# Designing an antibody Fv against EthD

The target is EthD, an ethyl tert-butyl ether degradation protein from Pseudomonadota. The site is mostly helical, spanning Lys35 to Asn38 and Ile69 to Asp88.

Target sequence: MTAKGVFIVRAEVPEADRAEFEDWYQNEHLGEAEKMFNATGAWRGWSQVDSAIHMAFYEFASVEAAVAIQESAALQTLIGKFDEAWGDRVSRTREVIAVAG

Starting Fv: VH: DVQLQESGPSLVKPSQTLSLTCSVTGDSIKYGFWSWIRKFPGNRLEYMGYVYKGDETYYNPSLKSRISITRDTSKNQYYLDLNSVTTEDTATYYCANFEGDYWGQGTLVTVSA VL: DIVLTQSPATLSVTPGNSVSLSCRASQSVHFLLHWYQQKSHESPRLLIKYADELESGIPSRFRGRGRGTRFRLSINSVETEDFGMYFCQQQLMLPLTFGGGTKLEIK

In silico complex, binder last:
Amino acid sequence: MTAKGVFIVRAEVPEADRAEFEDWYQNEHLGEAEKMFNATGAWRGWSQVDSAIHMAFYEFASVEAAVAIQESAALQTLIGKFDEAWGDRVSRTREVIAVAG
Amino acid sequence: DVQLQESGPSLVKPSQTLSLTCSVTGDSIKYGFWSWIRKFPGNRLEYMGYVYKGDETYYNPSLKSRISITRDTSKNQYYLDLNSVTTEDTATYYCANFEGDYWGQGTLVTVSA
Amino acid sequence: DIVLTQSPATLSVTPGNSVSLSCRASQSVHFLLHWYQQKSHESPRLLIKYADELESGIPSRFRGRGRGTRFRLSINSVETEDFGMYFCQQQLMLPLTFGGGTKLEIK
Repeated sequence: MTAKGVFIVRAEVPEADRAEFEDWYQNEHLGEAEKMFNATGAWRGWSQVDSAIHMAFYEFASVEAAVAIQESAALQTLIGKFDEAWGDRVSRTREVIAVAG
Repeated sequence: DVQLQESGPSLVKPSQTLSLTCSVTGDSIKYGFWSWIRKFPGNRLEYMGYVYKGDETYYNPSLKSRISITRDTSKNQYYLDLNSVTTEDTATYYCANFEGDYWGQGTLVTVSA
Repeated sequence: DIVLTQSPATLSVTPGNSVSLSCRASQSVHFLLHWYQQKSHESPRLLIKYADELESGIPSRFRGRGRGTRFRLSINSVETEDFGMYFCQQQLMLPLTFGGGTKLEIK
């Protein structure tokens, strides 16, 4: 049994863009990314500590599946779509965790 | 409307470097992943690699020691250099975006002494 | 690399009849598979992306289906402009890979 994995995308969103970013992620991007990654679940939220921060979480049955996303053509496709929508205005970082509990 | 156009020599001698330019109009290459793909005689297609913002690249491992893909955003062009060519590199070369909805018309490059 | 195997290599058809082309992947690509048409002396033209999404401007007689390792492209009532090469391409893993093609020709 391998541990479950989560692929995480953290975005820093300028105040002027947050309303449009929220709408776009809710109605378009989260579902598309969940399908493209073949994730077992997806969810997202806004940081209550730093209002600029949006985080998206994509769940996988194994940590190895989540790690594989980092090098995938599926991720490159979604990066391209993100860049088309937001350019350099919204910076991102990515992480993968093994679920410990 | 986005258009891509390959340019460069149609004949290259063995051991030389094959150099091609892709000129893009109708969109900026500043963002997106911009690819080179070739089609050999006999209809075999091979993905060669891409260039992305920050000059980040991917190269097919079959070509890694010989290939370089670069870009010039001020000219809205990106480039292929393939070193040490042999007759096995004779193919039609295409530039295309990563998602494959825009392709250049292709340019046949023959490697011959 | 993910190997895509297309069959048949050549398919002869009388205009007005329907055909189905096969693409098999060496491992699952989920639904991340595209279909291209290429006529003589032209560049590849994207017909179907993500297994079943018809590209804008492509006639509705083209239909894609499949998931995982087995995919098909159907053309209902083939027209004379449909003759040429057809390639599948997977978009899951780098390097992107293409099938060997199916030639659709007039019977």

Residues labelled heavy or light belong to the antibody, numbered sequentially along each chain; all others are EthD's. Every structure and binding verdict here comes from computation, not measurement. Each mutant is built on, and compared with, the best design so far, called the incumbent.

## Heavy F33L + E99Q

Q: What happens when an aromatic ring and a negative charge go together?

A: The mutant ranks far worse. Heavy Phe33 packs against Gln76, Ile79 and Gly80, whereas leucine reaches only Gln76. Heavy Gln99 gives up glutamate's Lys81 salt bridge and Thr77 packing, and heavy Tyr31 loses its hydrogen bonds to Asp88. New polar contacts to Gln76 and Lys35 apparently cannot compensate. Neither edit is kept.

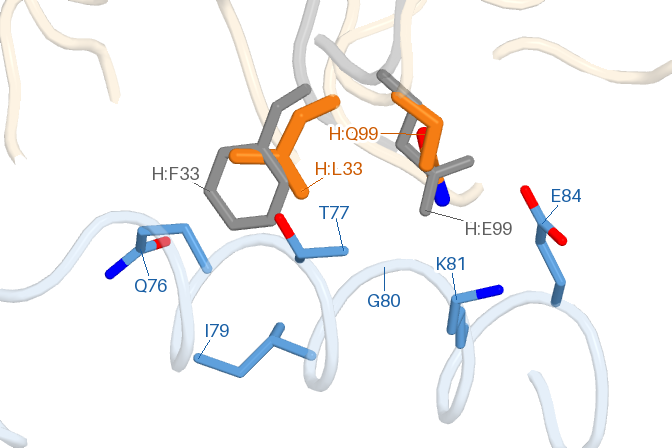
Heavy F33L + E99Q near Gln76, Ile79 and Lys81, with old side chains gray, new ones orange and target residues blue. Throughout, dashed lines are the polar contacts of just the one model drawn; the text counts only contacts that most of the models share.

## Light L92F

Q: How does a larger hydrophobic residue fare beside Ala73?

A: It is predicted to improve binding and becomes the incumbent. Light Leu92 hydrogen-bonds to Ala73, backbone to backbone; phenylalanine extends this pairing to Ala74, perhaps by seating the loop differently. Meanwhile, heavy Glu99 trades its Lys81 salt bridge for a Thr77 hydrogen bond, and light Arg67 releases Asn38.

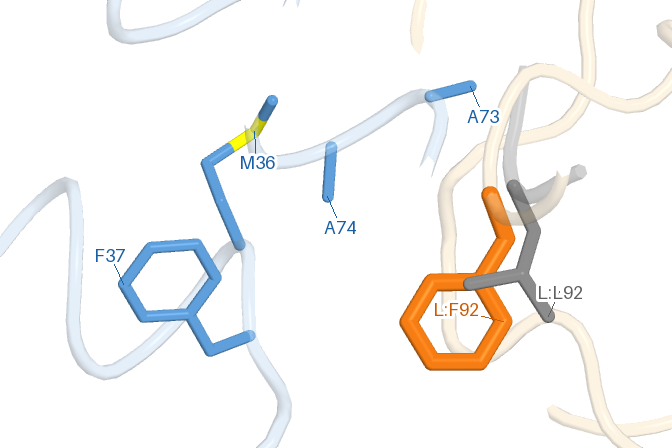
Light L92F with Met36, Phe37, Ala73 and Ala74.

## Heavy E99Q

Q: Does this charge matter by itself?

A: The ranking hardly moves, so glutamate stays. Heavy Gln99 preserves the hydrogen bond to Thr77 and adds packing there. A neutral amide can serve a hydroxyl partner, so the charge looks dispensable in this background.

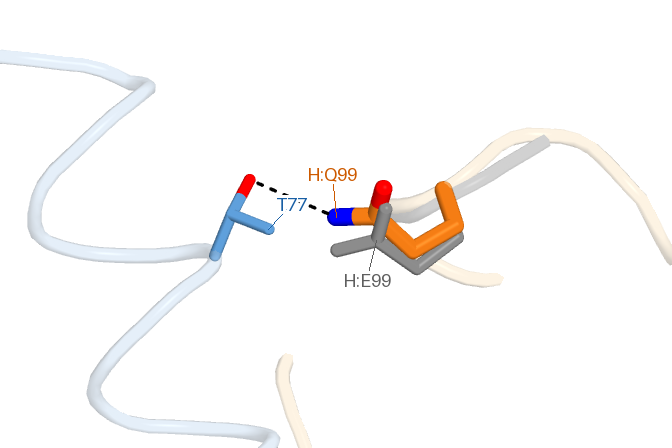
Heavy E99Q beside Thr77.

## Light F31K

Q: What does lysine do in place of this ring?

A: The modelled interaction gets weaker. Light Phe31 lies against Lys35 and Met36, while lysine finds no lasting contact. A positive charge probably suits neither the greasy methionine nor the neighbouring lysine.

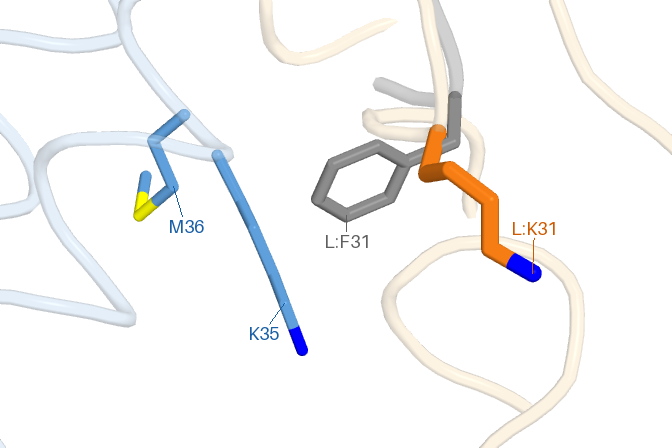
Light F31K with Lys35 and Met36.

## Light L94P

Q: How does the third light-chain binding loop respond to proline?

A: The mutant is inferior by the score. Light Leu94 covers Ser72 and Ala73, but proline touches only Ser72, and light Phe92 loses its backbone bond to Ala74. Proline's constrained ring may pull the loop out of alignment.

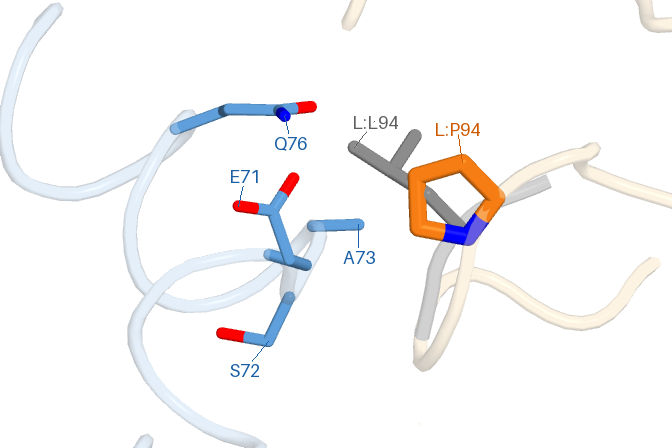
Light L94P near Ser72 and Ala73.

## Heavy F33L + light H30R

Q: What follows from editing both chains at once?

A: This pair comes out far behind in the prediction. Heavy Leu33 again misses Ile79. Light Arg30 retains histidine's packing on Asn38, adds a hydrogen bond to it, and switches backbone partners from Lys35 to Met36. Light Phe92 loses its Ala74 bond, hinting at a shifted fit, though neither edit can be singled out.

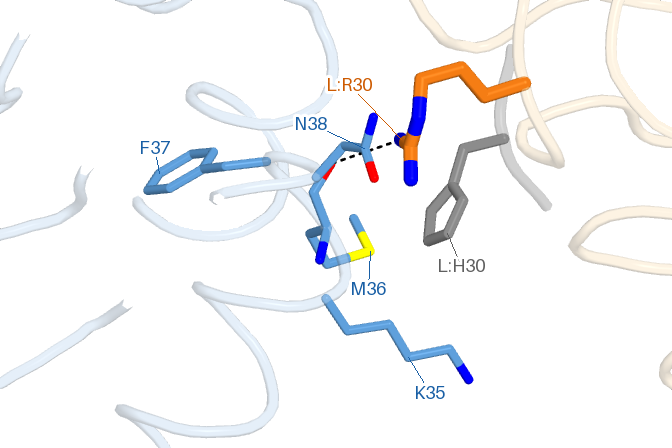
Light H30R with Lys35, Met36 and Asn38.

## Light Y50F

Q: Does this tyrosine's hydroxyl count?

A: Removing it is predicted to impair binding. Both rings pack against Met36, and the only contact lost is heavy Glu99's hydrogen bond to Thr77. The contacts leave the decline largely unexplained, and tyrosine stays.

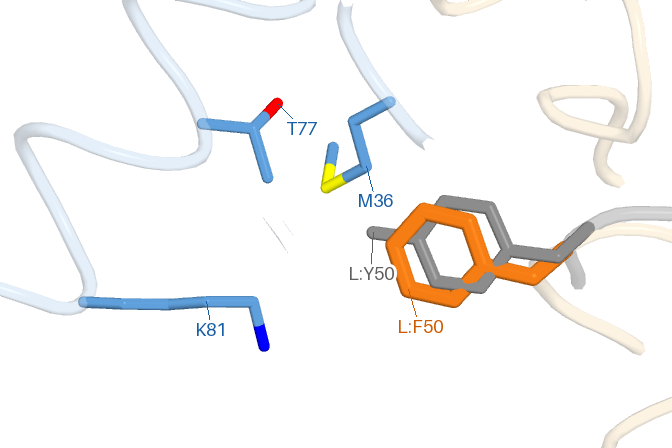
Light Y50F near Met36, Thr77 and Lys81.

## Heavy Y31F

Q: And what about the same edit beside Asp88?

A: The prediction is essentially unchanged, and the incumbent stands. Heavy Phe31 still rests on Asp83, Gly87 and Asp88 but lacks tyrosine's hydrogen bonds to Asp88. Those bonds seem to add little, perhaps because water can replace them.

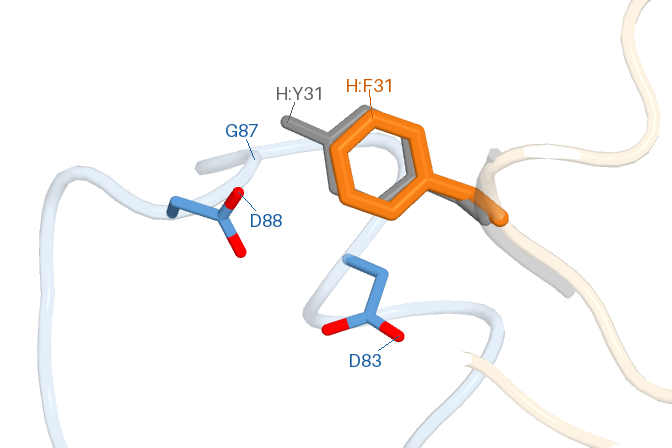
Heavy Y31F with Asp83, Gly87 and Asp88.

## Heavy F33L

Q: What does this leucine do alone?

A: It ranks about level and is not adopted. Heavy Leu33 keeps Gln76 and loses Ile79, while heavy Glu99 swaps Thr77 for its Lys81 salt bridge. The steep drop with light H30R therefore likely reflects that arginine or the combination. Heavy F33L and E99Q are each tolerated here, yet fare badly together in the starting background.

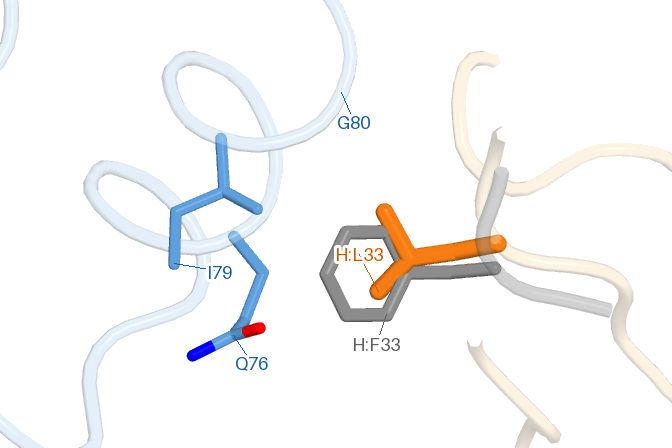
Heavy F33L near Gln76, Ile79 and Gly80.

## Heavy Y31R + light M93F

Q: What comes of removing one ring and introducing another?

A: The modelled interaction gets stronger, and both edits enter the incumbent. Heavy Arg31 packs on Asp83 and Gly87 but lets go of Asp88. Light Phe93 abandons methionine's contacts with Ala68 and Ser72, merely grazing Ala73. The benefit may be indirect: light Leu32 now meets Ala74, and light Phe92 packs against Phe37 and Ala74. Neither edit can claim sole credit.

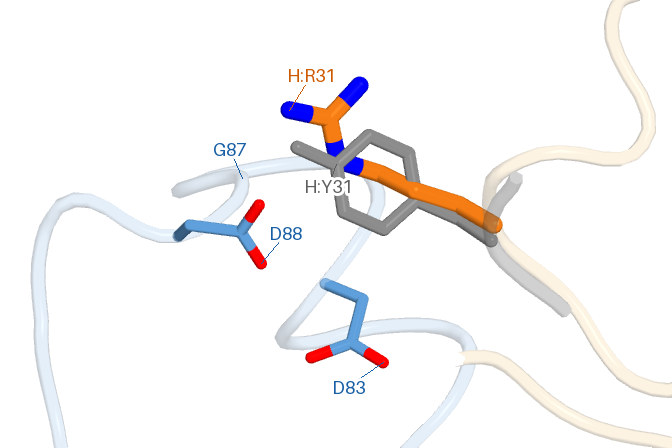
Heavy Y31R with Asp83, Gly87 and Asp88.

## Heavy Y52R + light Q91M

Q: How do arginine facing Asp83 and methionine near Ala74 compare with the incumbent?

A: They roughly tie, so neither is kept. Heavy Arg52 forms a salt bridge with Asp83, replacing tyrosine's hydrogen bond and its packing on Ile79 and Asp83, possibly an even trade. Light Met91, like glutamine, only brushes Ala73, Ala74 and Thr77.

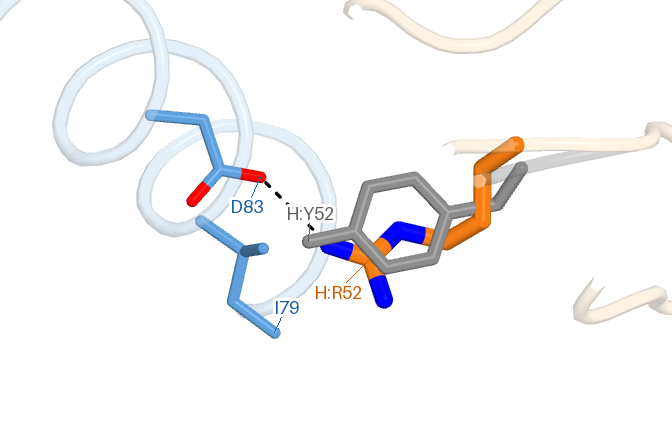
Heavy Y52R with Ile79 and Asp83.

## Light L32I + F93Y

Q: Do two conservative edits register?

A: The score barely changes, leaving the incumbent in place. Light Ile32 holds Met36 but loses Ala74, and light Tyr93 is as peripheral to Ala73 as phenylalanine. Heavy Tyr50 also loses a Gln76 hydrogen bond. These contacts apparently allow some slack.

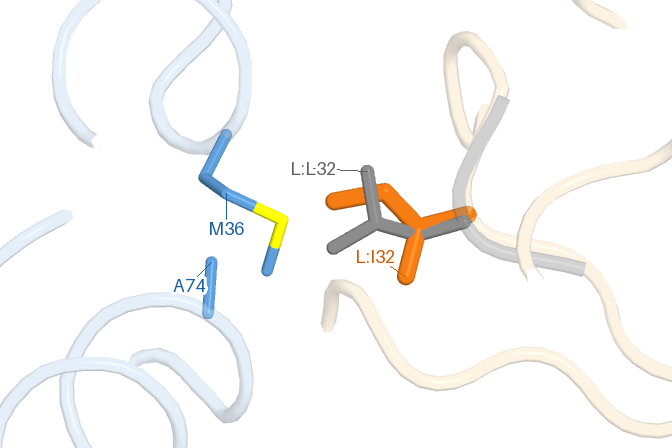
Light L32I with Met36 and Ala74.

## Heavy K53R

Q: Does the kind of positive charge matter here?

A: The two rank alike, and lysine remains. At heavy position 53, either residue forms salt bridges with Asp83 and Asp88 while sitting near the like-charged Arg92. The charge probably matters more than its carrier.

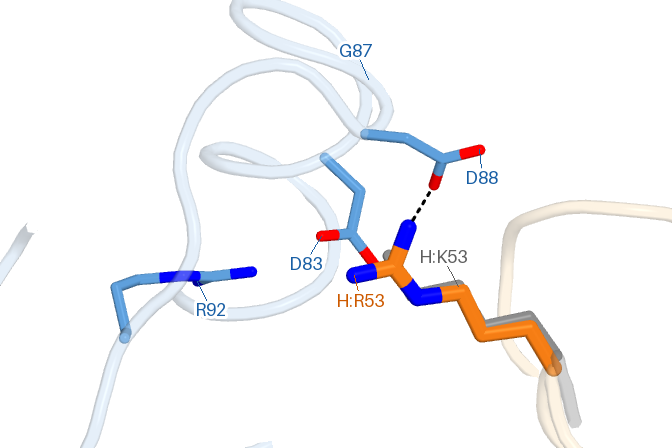
Heavy K53R with Asp83, Asp88 and Arg92.

## Light F31L

Q: How does leucine fare where lysine was tested?

A: Predicted binding holds steady, and phenylalanine stays. Light Leu31 keeps Lys35 but loses Met36; elsewhere, heavy Phe98 gains Thr77 and light Lys49 approaches the like-charged Lys81. Together with the lysine mutant, this suggests that hydrophobic character matters more than a ring.

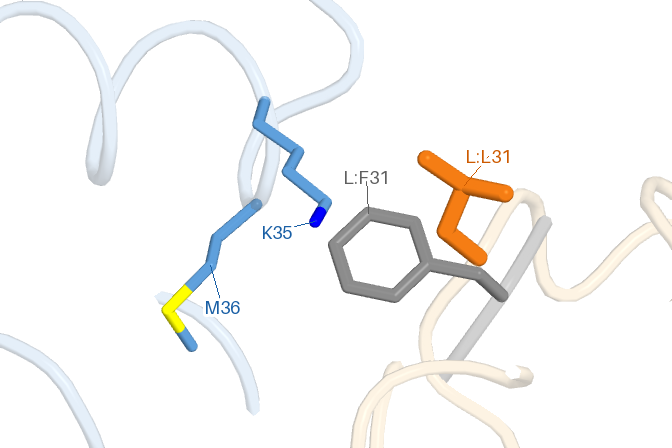
Light F31L with Lys35 and Met36.

## Heavy R31F

Q: What if a ring returns to this position?

A: It makes no clear difference to the ranking, so arginine is retained. Heavy Phe31 adds Asp88 to the packing on Asp83 and Gly87. This tolerance hints that light M93F drives the earlier paired gain, although that edit is never tested alone.

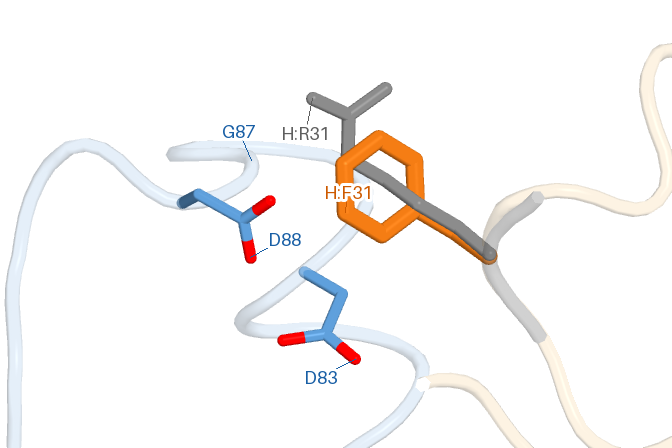
Heavy R31F with Asp83, Gly87 and Asp88.

## Heavy F33H

Q: What does a polar ring do opposite Gln76?

A: It comes out ahead in the prediction and takes over as the incumbent. Heavy His33 gives up Ile79 and Gly80 but both packs against and hydrogen-bonds to Gln76. Heavy Lys53 gains packing on Asp83, while heavy Arg31 leaves Asp83 and Gly87. Since leucine alone also loses Ile79 without gaining rank, histidine's ability to pair with glutamine's amide is the likely advantage.

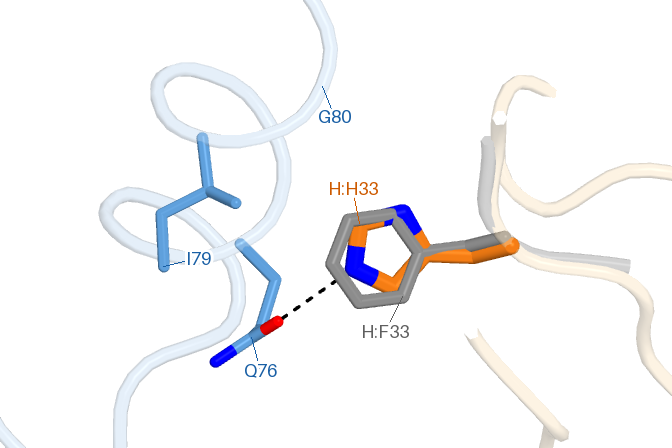
Heavy F33H near Gln76, Ile79 and Gly80.

## The resulting design

The best design carries heavy Y31R + F33H and light L92F + M93F. It ranks far better than the start, with a confidently predicted interface.

Final Fv: VH: DVQLQESGPSLVKPSQTLSLTCSVTGDSIKRGHWSWIRKFPGNRLEYMGYVYKGDETYYNPSLKSRISITRDTSKNQYYLDLNSVTTEDTATYYCANFEGDYWGQGTLVTVSA VL: DIVLTQSPATLSVTPGNSVSLSCRASQSVHFLLHWYQQKSHESPRLLIKYADELESGIPSRFRGRGRGTRFRLSINSVETEDFGMYFCQQQFFLPLTFGGGTKLEIK

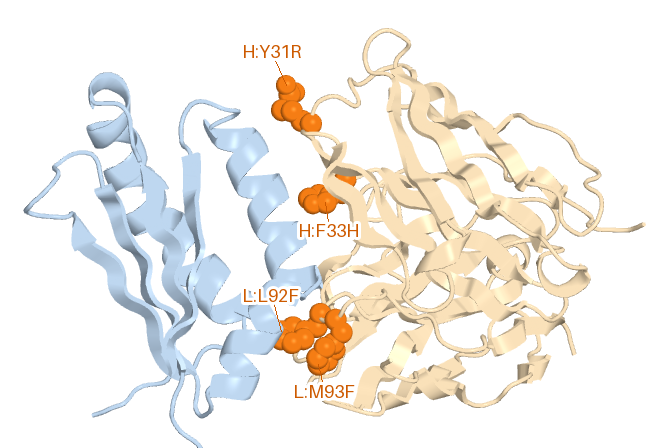
The final complex, with EthD pale blue, the Fv pale orange and side chains differing from the start as orange spheres.

## What EthD wants from a binder

Around Gln76, the predictions favor rings that can hydrogen-bond, supplied by heavy His33 and Tyr50, with heavy Phe98 packing alongside. Near Asp83 and Asp88, they accept lysine or arginine at heavy position 53, while heavy Tyr52 links Ile79 and Asp83. Heavy positions 31 and 99 look permissive.

On the light chain, they favor Phe92, which packs on Phe37 and pairs its backbone with Ala73 and Ala74, supported by Leu94 and perhaps an aromatic residue at 93. Lys35 and Met36 suit hydrophobic side chains at light positions 31 and 32, plus light Tyr50, while light His30 holds Asn38.

The predictions disfavor light Lys31, Pro94 and Phe50, as well as heavy F33L combined with heavy E99Q or light H30R.